# Reading a nanobody's interface with FlgN

The starting design is a nanobody modelled against a largely helical surface of the bacterial flagellar protein FlgN. All structures and binding effects here are computed, and none is measured. Residues are numbered sequentially along each chain, not by an antibody scheme.

Target: MTAQNLPSFELEALHTLLEQEFEFLKKQDFKSFEELQHKKQDLLNLLVDEIGGKDPEITPEAIQELIKENQELSNRLIECQNLQKRNESLINQKLNTIQEALSSLGFQDMMKNKDTYEHLNKKSK

Starting nanobody: QVQLVESGGGLVQAGGSLRLSCAASGFTSSNYVMAWYRQAPGKEREWVAAIVASDIFIKYADSVKGRFTISRDNAKNTVYLQMNSLKPEDTAVYYCYVRLRREYWGQGTQVTVSA

A model of the two together, with the target as the first chain:
């Protein structure tokens, strides 16, 4: 029973957190945004444990197959993925504005987008 | 060794209040699902309230919304259930529940609500 149960509490918590994250980003409350990142990582770790349940050495490929076999789980995760993409888009928009200002001052090395999320998190501290 | 210890049950008149406590020990992390379930005589065990990941998410069964409040003291690894406006229908054994890779259950604490 428990190994096949949908982790609905964890999924609802992740959905709630991603909405809170968006609100903090809109308000430019980067301290609260950064505090949420620890909780987000904890929730993601908890979700992986619940999906993989009985096998602590389960592979990412096996987790993907478990998700595909459960349409409700897939739909809930796709919704959370869309929220994450929305939040990342807002973060990237704000960092690109900073990178454009730095470029006009001659700091071109900081225009690499791969570090965008990490750079914004460091700034918010 | 994982342990869940409930306390705070007892006998109370309808309309009264009780506060249940569940102390969790033996876990290496405090990041887990904690919940309360209950089982009345002759009935299936049913979910009452849940709290996830440092109070990010709290949810109640419809039958207890507005009357029960779940909360957590992370420093003590203790979850509470404040039960107000108790009804005879709330009479049950109340179980503390934790899910972290597997399920853990407390021993249960009896709550009896007299008319």
């Amino acid at each position: 029973m428990t190994a096949q149960n949908l982790p609905s509490f964890e999924l609802e918590a992740l959905h709630t957190l991603l909405e809170q994250e968006f609100e903090f980003l809109k308000k430019q409350d980067f301290k609260s945004f950064e505090e949420l990142q620890h909780k987000k990582q904890d929730l993601l770790n908890l979700l992986v444990d619940e999906i993989g349940g009985k096998d602590p050495e389960i592979t990412p490929e096996a987790i993907q197959e478990l998700i595909k076999e459960n349409q409700e789980l897939s739909n809930r995760l796709i919704e959370c993925q869309n929220l994450q993409k929305r939040n990342e888009s807002l973060i990237n928009q704000k960092l690109n504005t900073i990178q454009e200002a730095l470029s006009s001052l001659g700091f071109q090395d900081m225009m690499k987008n791969k570090d965008t999320y990490e750079h914004l998190n460091k700034k918010s501290k | 060794q994982v342990q869940l210890v409930e306390s705070g049950g007892g006998l109370v008149q309808a309309g009264g209040s009780l506060r249940l406590s569940c102390a969790a020990s033996g876990f290496t992390s405090s990041n887990y699902v904690m919940a309360w379930y209950r089982q009345a005589p002759g009935k299936e065990r049913e979910w009452v309230a849940a709290i996830v990941a440092s109070d990010i998410f709290i949810k109640y069964a419809d039958s207890v919304k507005g009357r029960f409040t779940i909360s957590r003291d992370n420093a003590k690894n203790t979850v509470y259930l404040q039960m107000n406006s108790l009804k005879p229908e709330d009479t049950a054994v109340y179980y503390c529940y934790v899910r972290l890779r597997r399920e853990y259950w407390g021993q249960g604490t009896q709550v009896t609500v007299s008319a």

The binder's framework residue Trp47 joins Ala50, Val52 and Lys59 of its CDR2 loop around target Phe9, while binder Phe57 lies against target Glu12 and Ala13. In CDR1, Val33 meets target Glu10, and Asn31 meets target Asp42. From CDR3, Arg99 forms salt bridges with target Glu10 and Glu50, and Arg101 with target Asp49.

## 1. Phe57 to Lys

What does Phe57 to Lys do beside a target glutamate? Predicted binding is far weaker. The ring rests on target Glu12 and Ala13, and the mutant cannot be placed reliably. A complementary charge apparently cannot replace that broad surface.

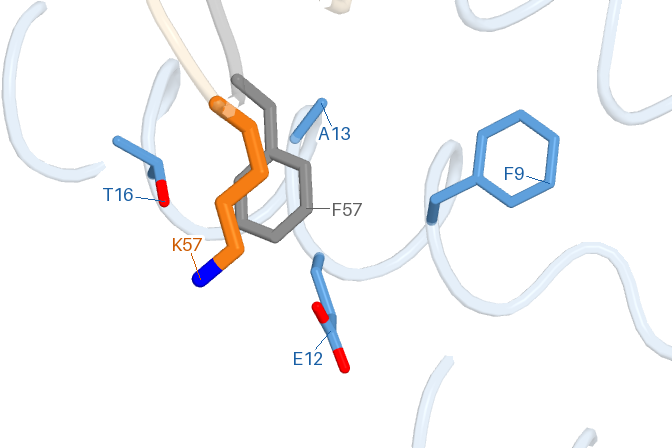
Phe57 to Lys near target Phe9, Glu12, Ala13 and Thr16, with the old side chain gray, the new one orange and the target blue. Dashes in these pictures mark polar contacts in a single prediction; the text follows the consensus of the predictions, so the two can differ.

## 2. Ile56 to Glu

How does Ile56 to Glu, next door in CDR2, fare? It ranks about the same and is not kept. Isoleucine leans on target Lys39, whereas glutamate finds no lasting partner. Contacts gained and lost elsewhere may balance out.

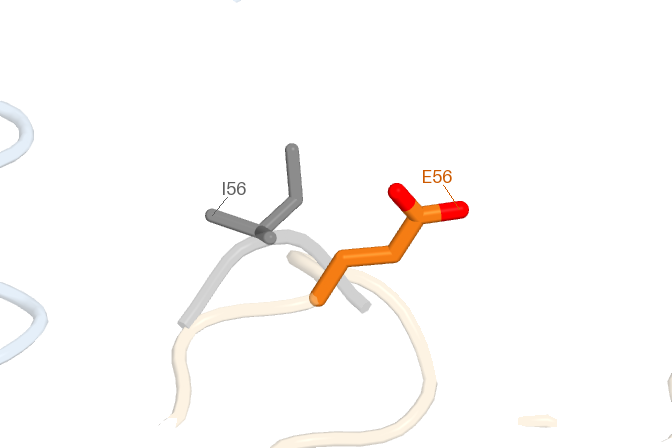
Ile56 to Glu, with the old binder laid onto the new pose and no target residue close enough to draw.

## 3. Ala50 to Phe

Does the added bulk of Ala50 to Phe matter? Predicted affinity is essentially unchanged, so alanine stays. Both side chains contact target Phe9, suggesting room for a ring but little reward.

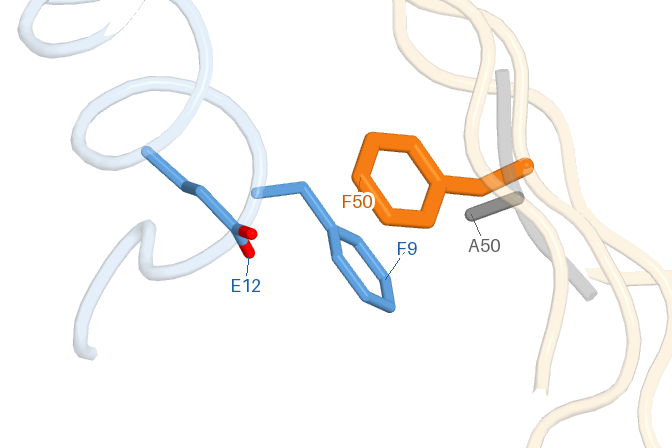
Ala50 to Phe beside target Phe9 and Glu12.

## 4. Tyr32 to Asp

What follows from Tyr32 to Asp in CDR1? The mutant ranks worse. Tyrosine only grazes target Leu46, yet the modelled complex becomes uncertain without it. So faint a contact does not explain the loss.

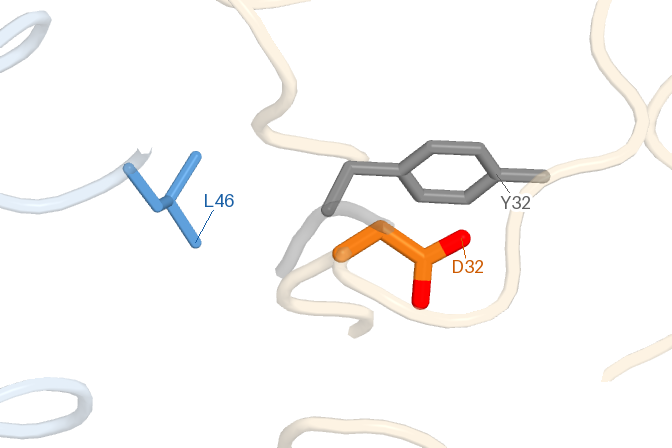
Tyr32 to Asp beside target Leu46.

## 5. Arg101 to Leu

How does CDR3 take Arg101 to Leu? Predicted affinity is lower, and no dependable arrangement emerges. Arginine lies against target Pro56 and pairs with target Asp49. Leucine cannot form that salt bridge, which may matter in this setting.

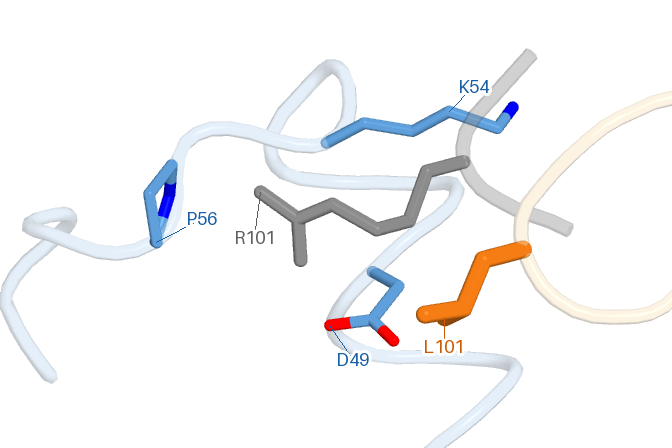
Arg101 to Leu near target Asp49, Lys54 and Pro56.

## 6. Phe57 to Ile

What if the change is hydrophobic, Phe57 to Ile? It is predicted to destabilize the complex greatly, leaving its geometry unclear. A short, branched side chain probably cannot cover target Glu12 and Ala13 as a flat ring does.

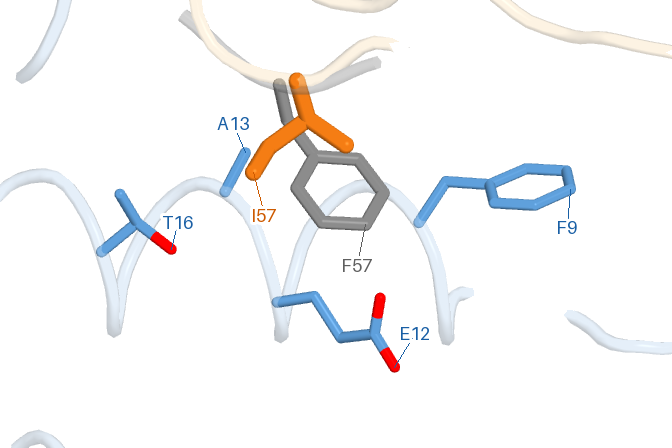
Phe57 to Ile near target Phe9, Glu12, Ala13 and Thr16.

## 7. Positions 31, 57, 100 and 101

What do Asn31 to Leu, Phe57 to Val, Leu100 to Ile and Arg101 to Lys do together? Predicted binding is weaker, with no trustworthy placement. The ring at 57 goes, as does the asparagine that hydrogen bonds to target Asp42's backbone, but no single change can be blamed.

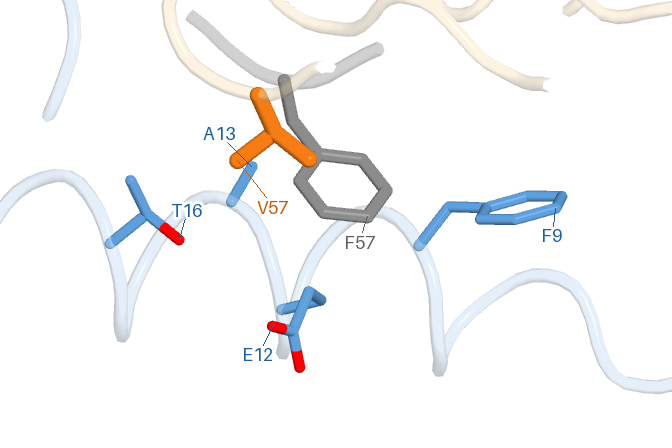
Phe57 to Val near target Phe9, Glu12, Ala13 and Thr16.

## 8. Val33 to Arg

How does Val33 to Arg suit this acidic surface? It is predicted to be severely damaging. Valine sits against target Glu10, and the mutant finds no convincing fit. Arginine may be too long for the space, despite its attractive charge.

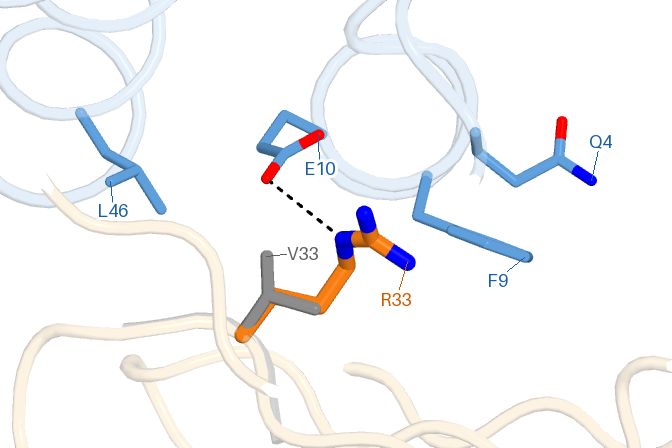
Val33 to Arg among target Gln4, Phe9, Glu10 and Leu46.

## 9. Arg101 to Lys

What about Arg101 to Lys alone? It is predicted to be tolerated, ranking about level, and the starting design remains the running best. The salt bridge to target Asp49 fades to a glancing contact, so that bridge appears dispensable.

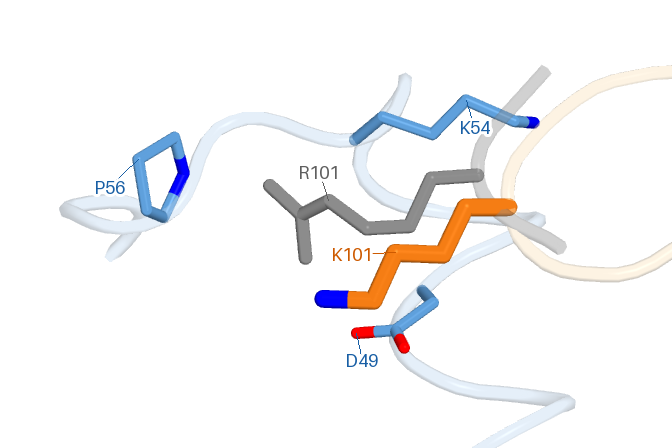
Arg101 to Lys near target Asp49, Lys54 and Pro56.

## 10. Positions 32, 33, 56 and 99

Where do Tyr32 to Gly, Val33 to Ile, Ile56 to Arg and Arg99 to Tyr lead? The mutant ranks far worse and cannot be positioned with confidence. Losing Arg99's salt bridges to target Glu10 and Glu50 is one plausible cause, inseparable here from the other changes.

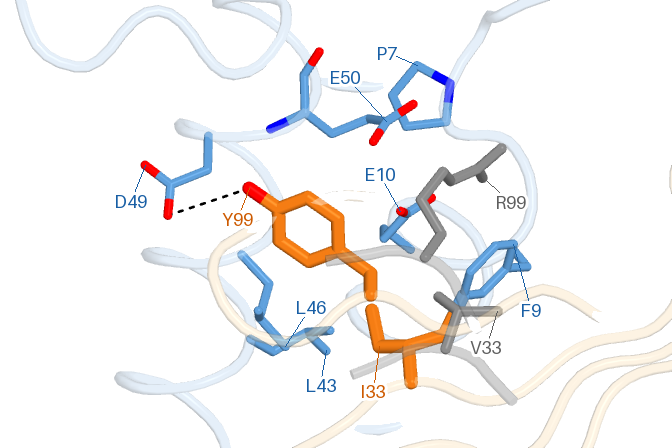
Arg99 to Tyr and Val33 to Ile, with target residues including Phe9, Glu10 and Glu50.

## 11. Val33 to Thr

What comes of Val33 to Thr, which trades a methyl for a hydroxyl? Predicted affinity is far higher, making this the running best. Threonine keeps valine's shape but hydrogen bonds to target Glu10, probably suiting the carboxylate better than plain packing. Binder Arg99 gives up its bridge to that glutamate and bonds to target Asn5's backbone, while binder Arg101 bonds to target Gly53's backbone.

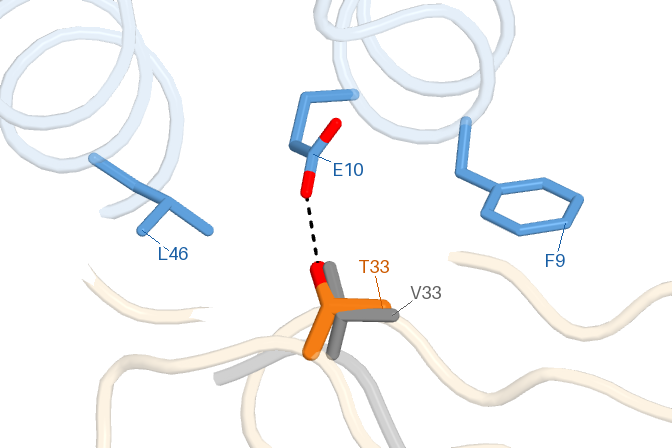
Val33 to Thr beside target Phe9, Glu10 and Leu46.

## 12. Arg101 to Tyr

With Thr33 carried forward, how does Arg101 to Tyr compare? It ranks worse. Tyrosine lies against target Asp49, Gly53 and Lys54, but the salt bridge and hydrogen bonds at this position vanish. Its packing seems not to compensate.

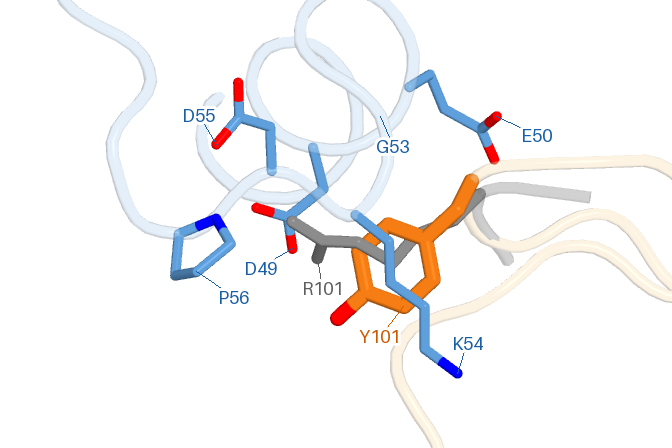
Arg101 to Tyr, with target residues including Asp49, Gly53 and Lys54.

## 13. Thr33 to Asp

What does another small polar residue, Thr33 to Asp, bring? Predicted binding is much weaker, and the binder's placement becomes doubtful. Where threonine can donate a hydrogen bond to target Glu10, aspartate probably repels it.

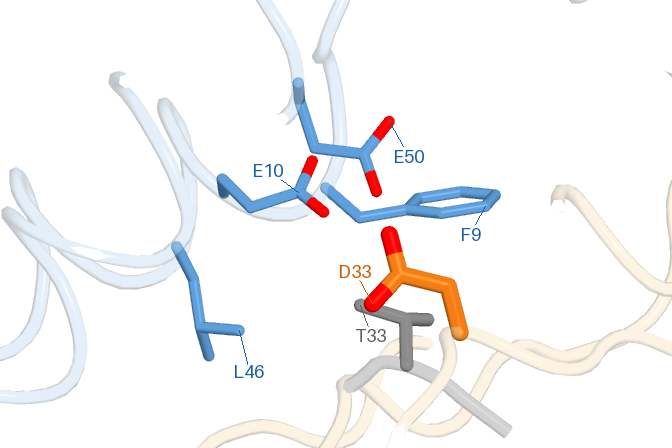
Thr33 to Asp among target Phe9, Glu10, Leu46 and Glu50.

## 14. Asn31 to Ser

How does CDR1 respond to Asn31 to Ser? The change is predicted to destabilize the complex. Asparagine packs against target Asp42 and bonds to its backbone. Serine, perhaps too short to do so, merely brushes target Leu46.

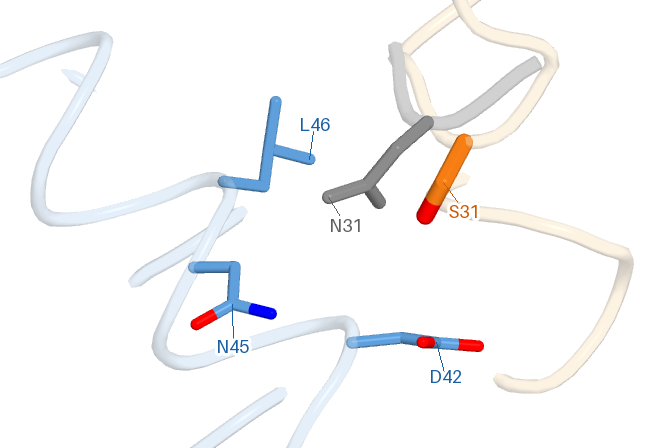
Asn31 to Ser near target Asp42, Asn45 and Leu46.

## 15. Positions 57, 59, 100 and 101

What happens with Phe57 to Trp, Lys59 to His, Leu100 to Ser and Arg101 to Gly? Predicted binding is stronger, and all four join the running best.

Tryptophan covers target Glu12, Ala13 and Thr16, as phenylalanine does, while histidine loses lysine's salt bridge to target Glu12 and has no stable partner. Serine replaces leucine's light contacts with a hydrogen bond to target Lys54. Glycine gives up the bridge to target Asp49 but keeps a backbone hydrogen bond to target Glu50. Binder Asn31 also switches from target Asp42 to Lys54. The credit belongs to the combination.

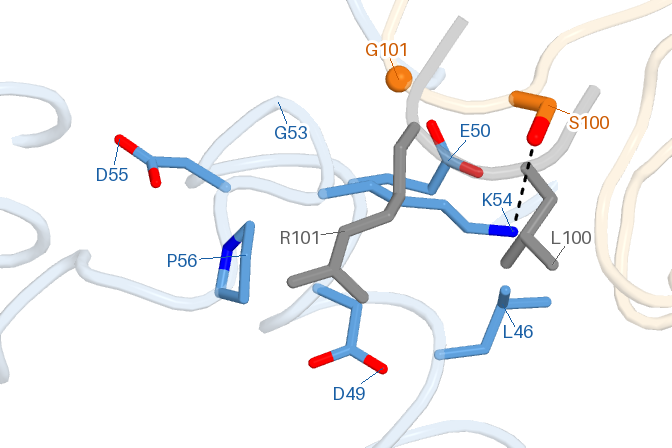
Arg101 to Gly and Leu100 to Ser, with target residues including Asp49, Glu50 and Lys54.

## 16. Ala53 to Gly

Does removing a methyl from CDR2, Ala53 to Gly, register? It is predicted to be advantageous and is kept. Both residues only skim target Leu46, but binder Val52 now reaches target Glu10, and binder Trp57 reaches target Leu36 and Lys39. Glycine may let the loop settle closer.

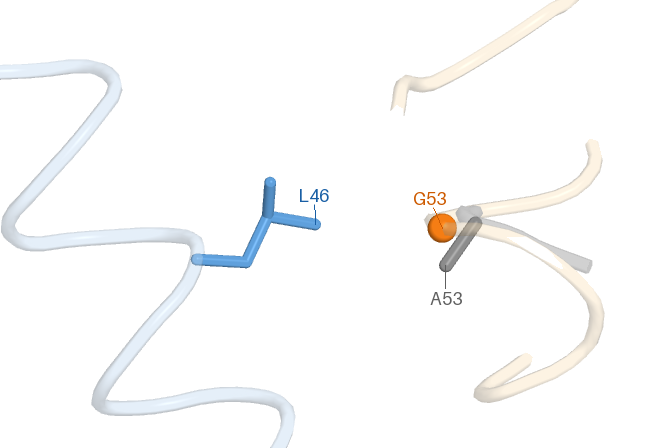
Binder Ala53 to Gly beside target Leu46.

## 17. Ser100 to Lys

What does the positive charge of Ser100 to Lys do in CDR3? Predicted affinity is lower. In the running best, serine lightly touches target Glu50 and Lys54, and lysine grazes only the former. Binder Asn31 loses its bond to target Lys54, possibly because the two lysines repel.

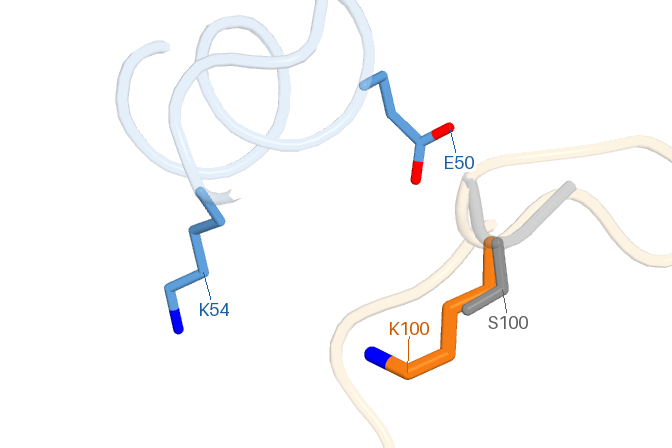
Ser100 to Lys near target Glu50 and Lys54.

## 18. Positions 31, 50, 53 and 99

How do Asn31 to Arg, Ala50 to Gly, Gly53 to Ser and Arg99 to Lys combine in the binder? The mutant ranks far worse, without a credible bound arrangement. Ala50's packing against target Phe9 and Arg99's bonds to target Leu6 and Glu50 are all at risk, but the causes cannot be separated.

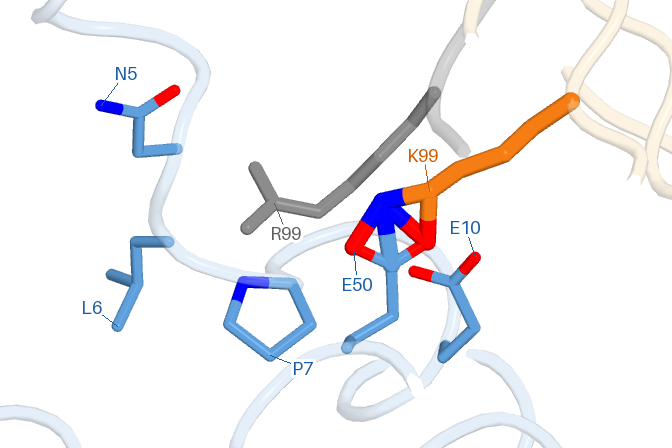
Arg99 to Lys near target Asn5, Leu6, Pro7, Glu10 and Glu50.

## 19. Val52 to Ala

What is the effect of trimming CDR2 with Val52 to Ala? Predicted binding is far weaker. Valine contacts target Phe9, Glu10 and Ala13, whereas alanine just brushes target Leu46. Binder Trp57 also loses target Thr16, Leu17 and Leu36, suggesting that valine helps seat the whole loop.

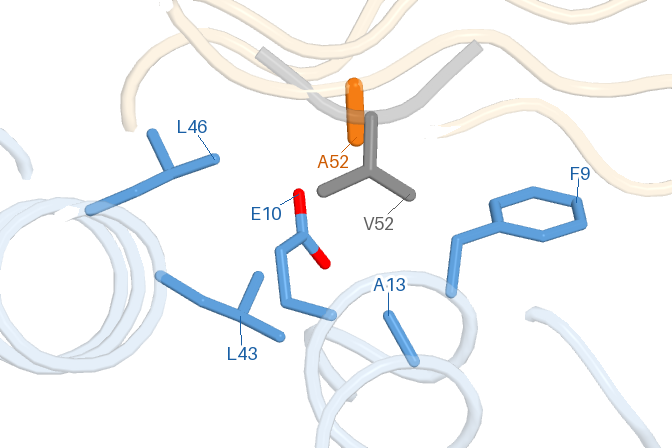
Val52 to Ala, with target residues including Phe9, Glu10, Ala13 and Leu46.

## What FlgN asks of a binder

The overall best is mutant 16, which ranks far better than the start. It carries Val33 to Thr, Ala53 to Gly, Phe57 to Trp, Lys59 to His, Leu100 to Ser and Arg101 to Gly.

Final nanobody: QVQLVESGGGLVQAGGSLRLSCAASGFTSSNYTMAWYRQAPGKEREWVAAIVGSDIWIHYADSVKGRFTISRDNAKNTVYLQMNSLKPEDTAVYYCYVRSGREYWGQGTQVTVSA

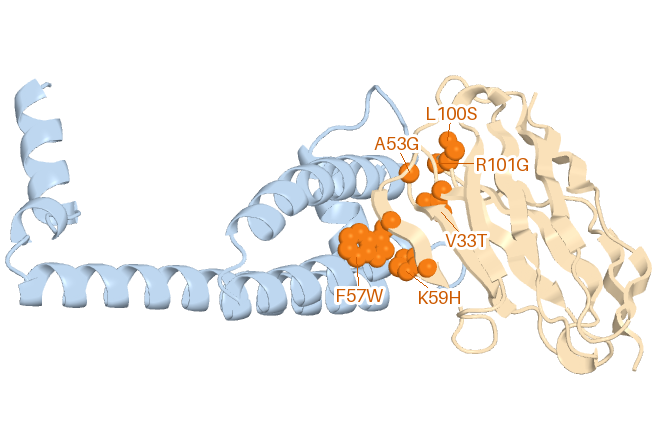
The final complex, with the target pale blue, the binder pale orange and side chains that differ from the start as orange spheres.

In this confidently modelled interface, target Phe9 is surrounded by binder Thr33, Ala35, Tyr37, Trp47, Ala50, Val52, His59 and Tyr97. His59 now also hydrogen bonds to its backbone.

The predictions favor a small, neutral hydrogen bond donor at binder position 33, facing target Glu10. In CDR2 they favor valine's bulk at 52, glycine at 53 and a broad aromatic ring at 57, spanning target Ala13, Thr16, Leu17, Leu36 and Lys39. They support keeping binder Asn31 and Tyr32, and probably Arg99, which pairs with target Glu50 but is never changed alone. Serine at 100 and glycine at 101 are favored as part of a combination, while positions 50 and 56 show some latitude.

They disfavor a charge at binder position 33, a nonaromatic residue at 57, a smaller side chain at 52, lysine at 100, and leucine or tyrosine at 101. Although this surface is rich in acidic residues, the predictions favor close fit and well-placed hydrogen bonds over added positive charge.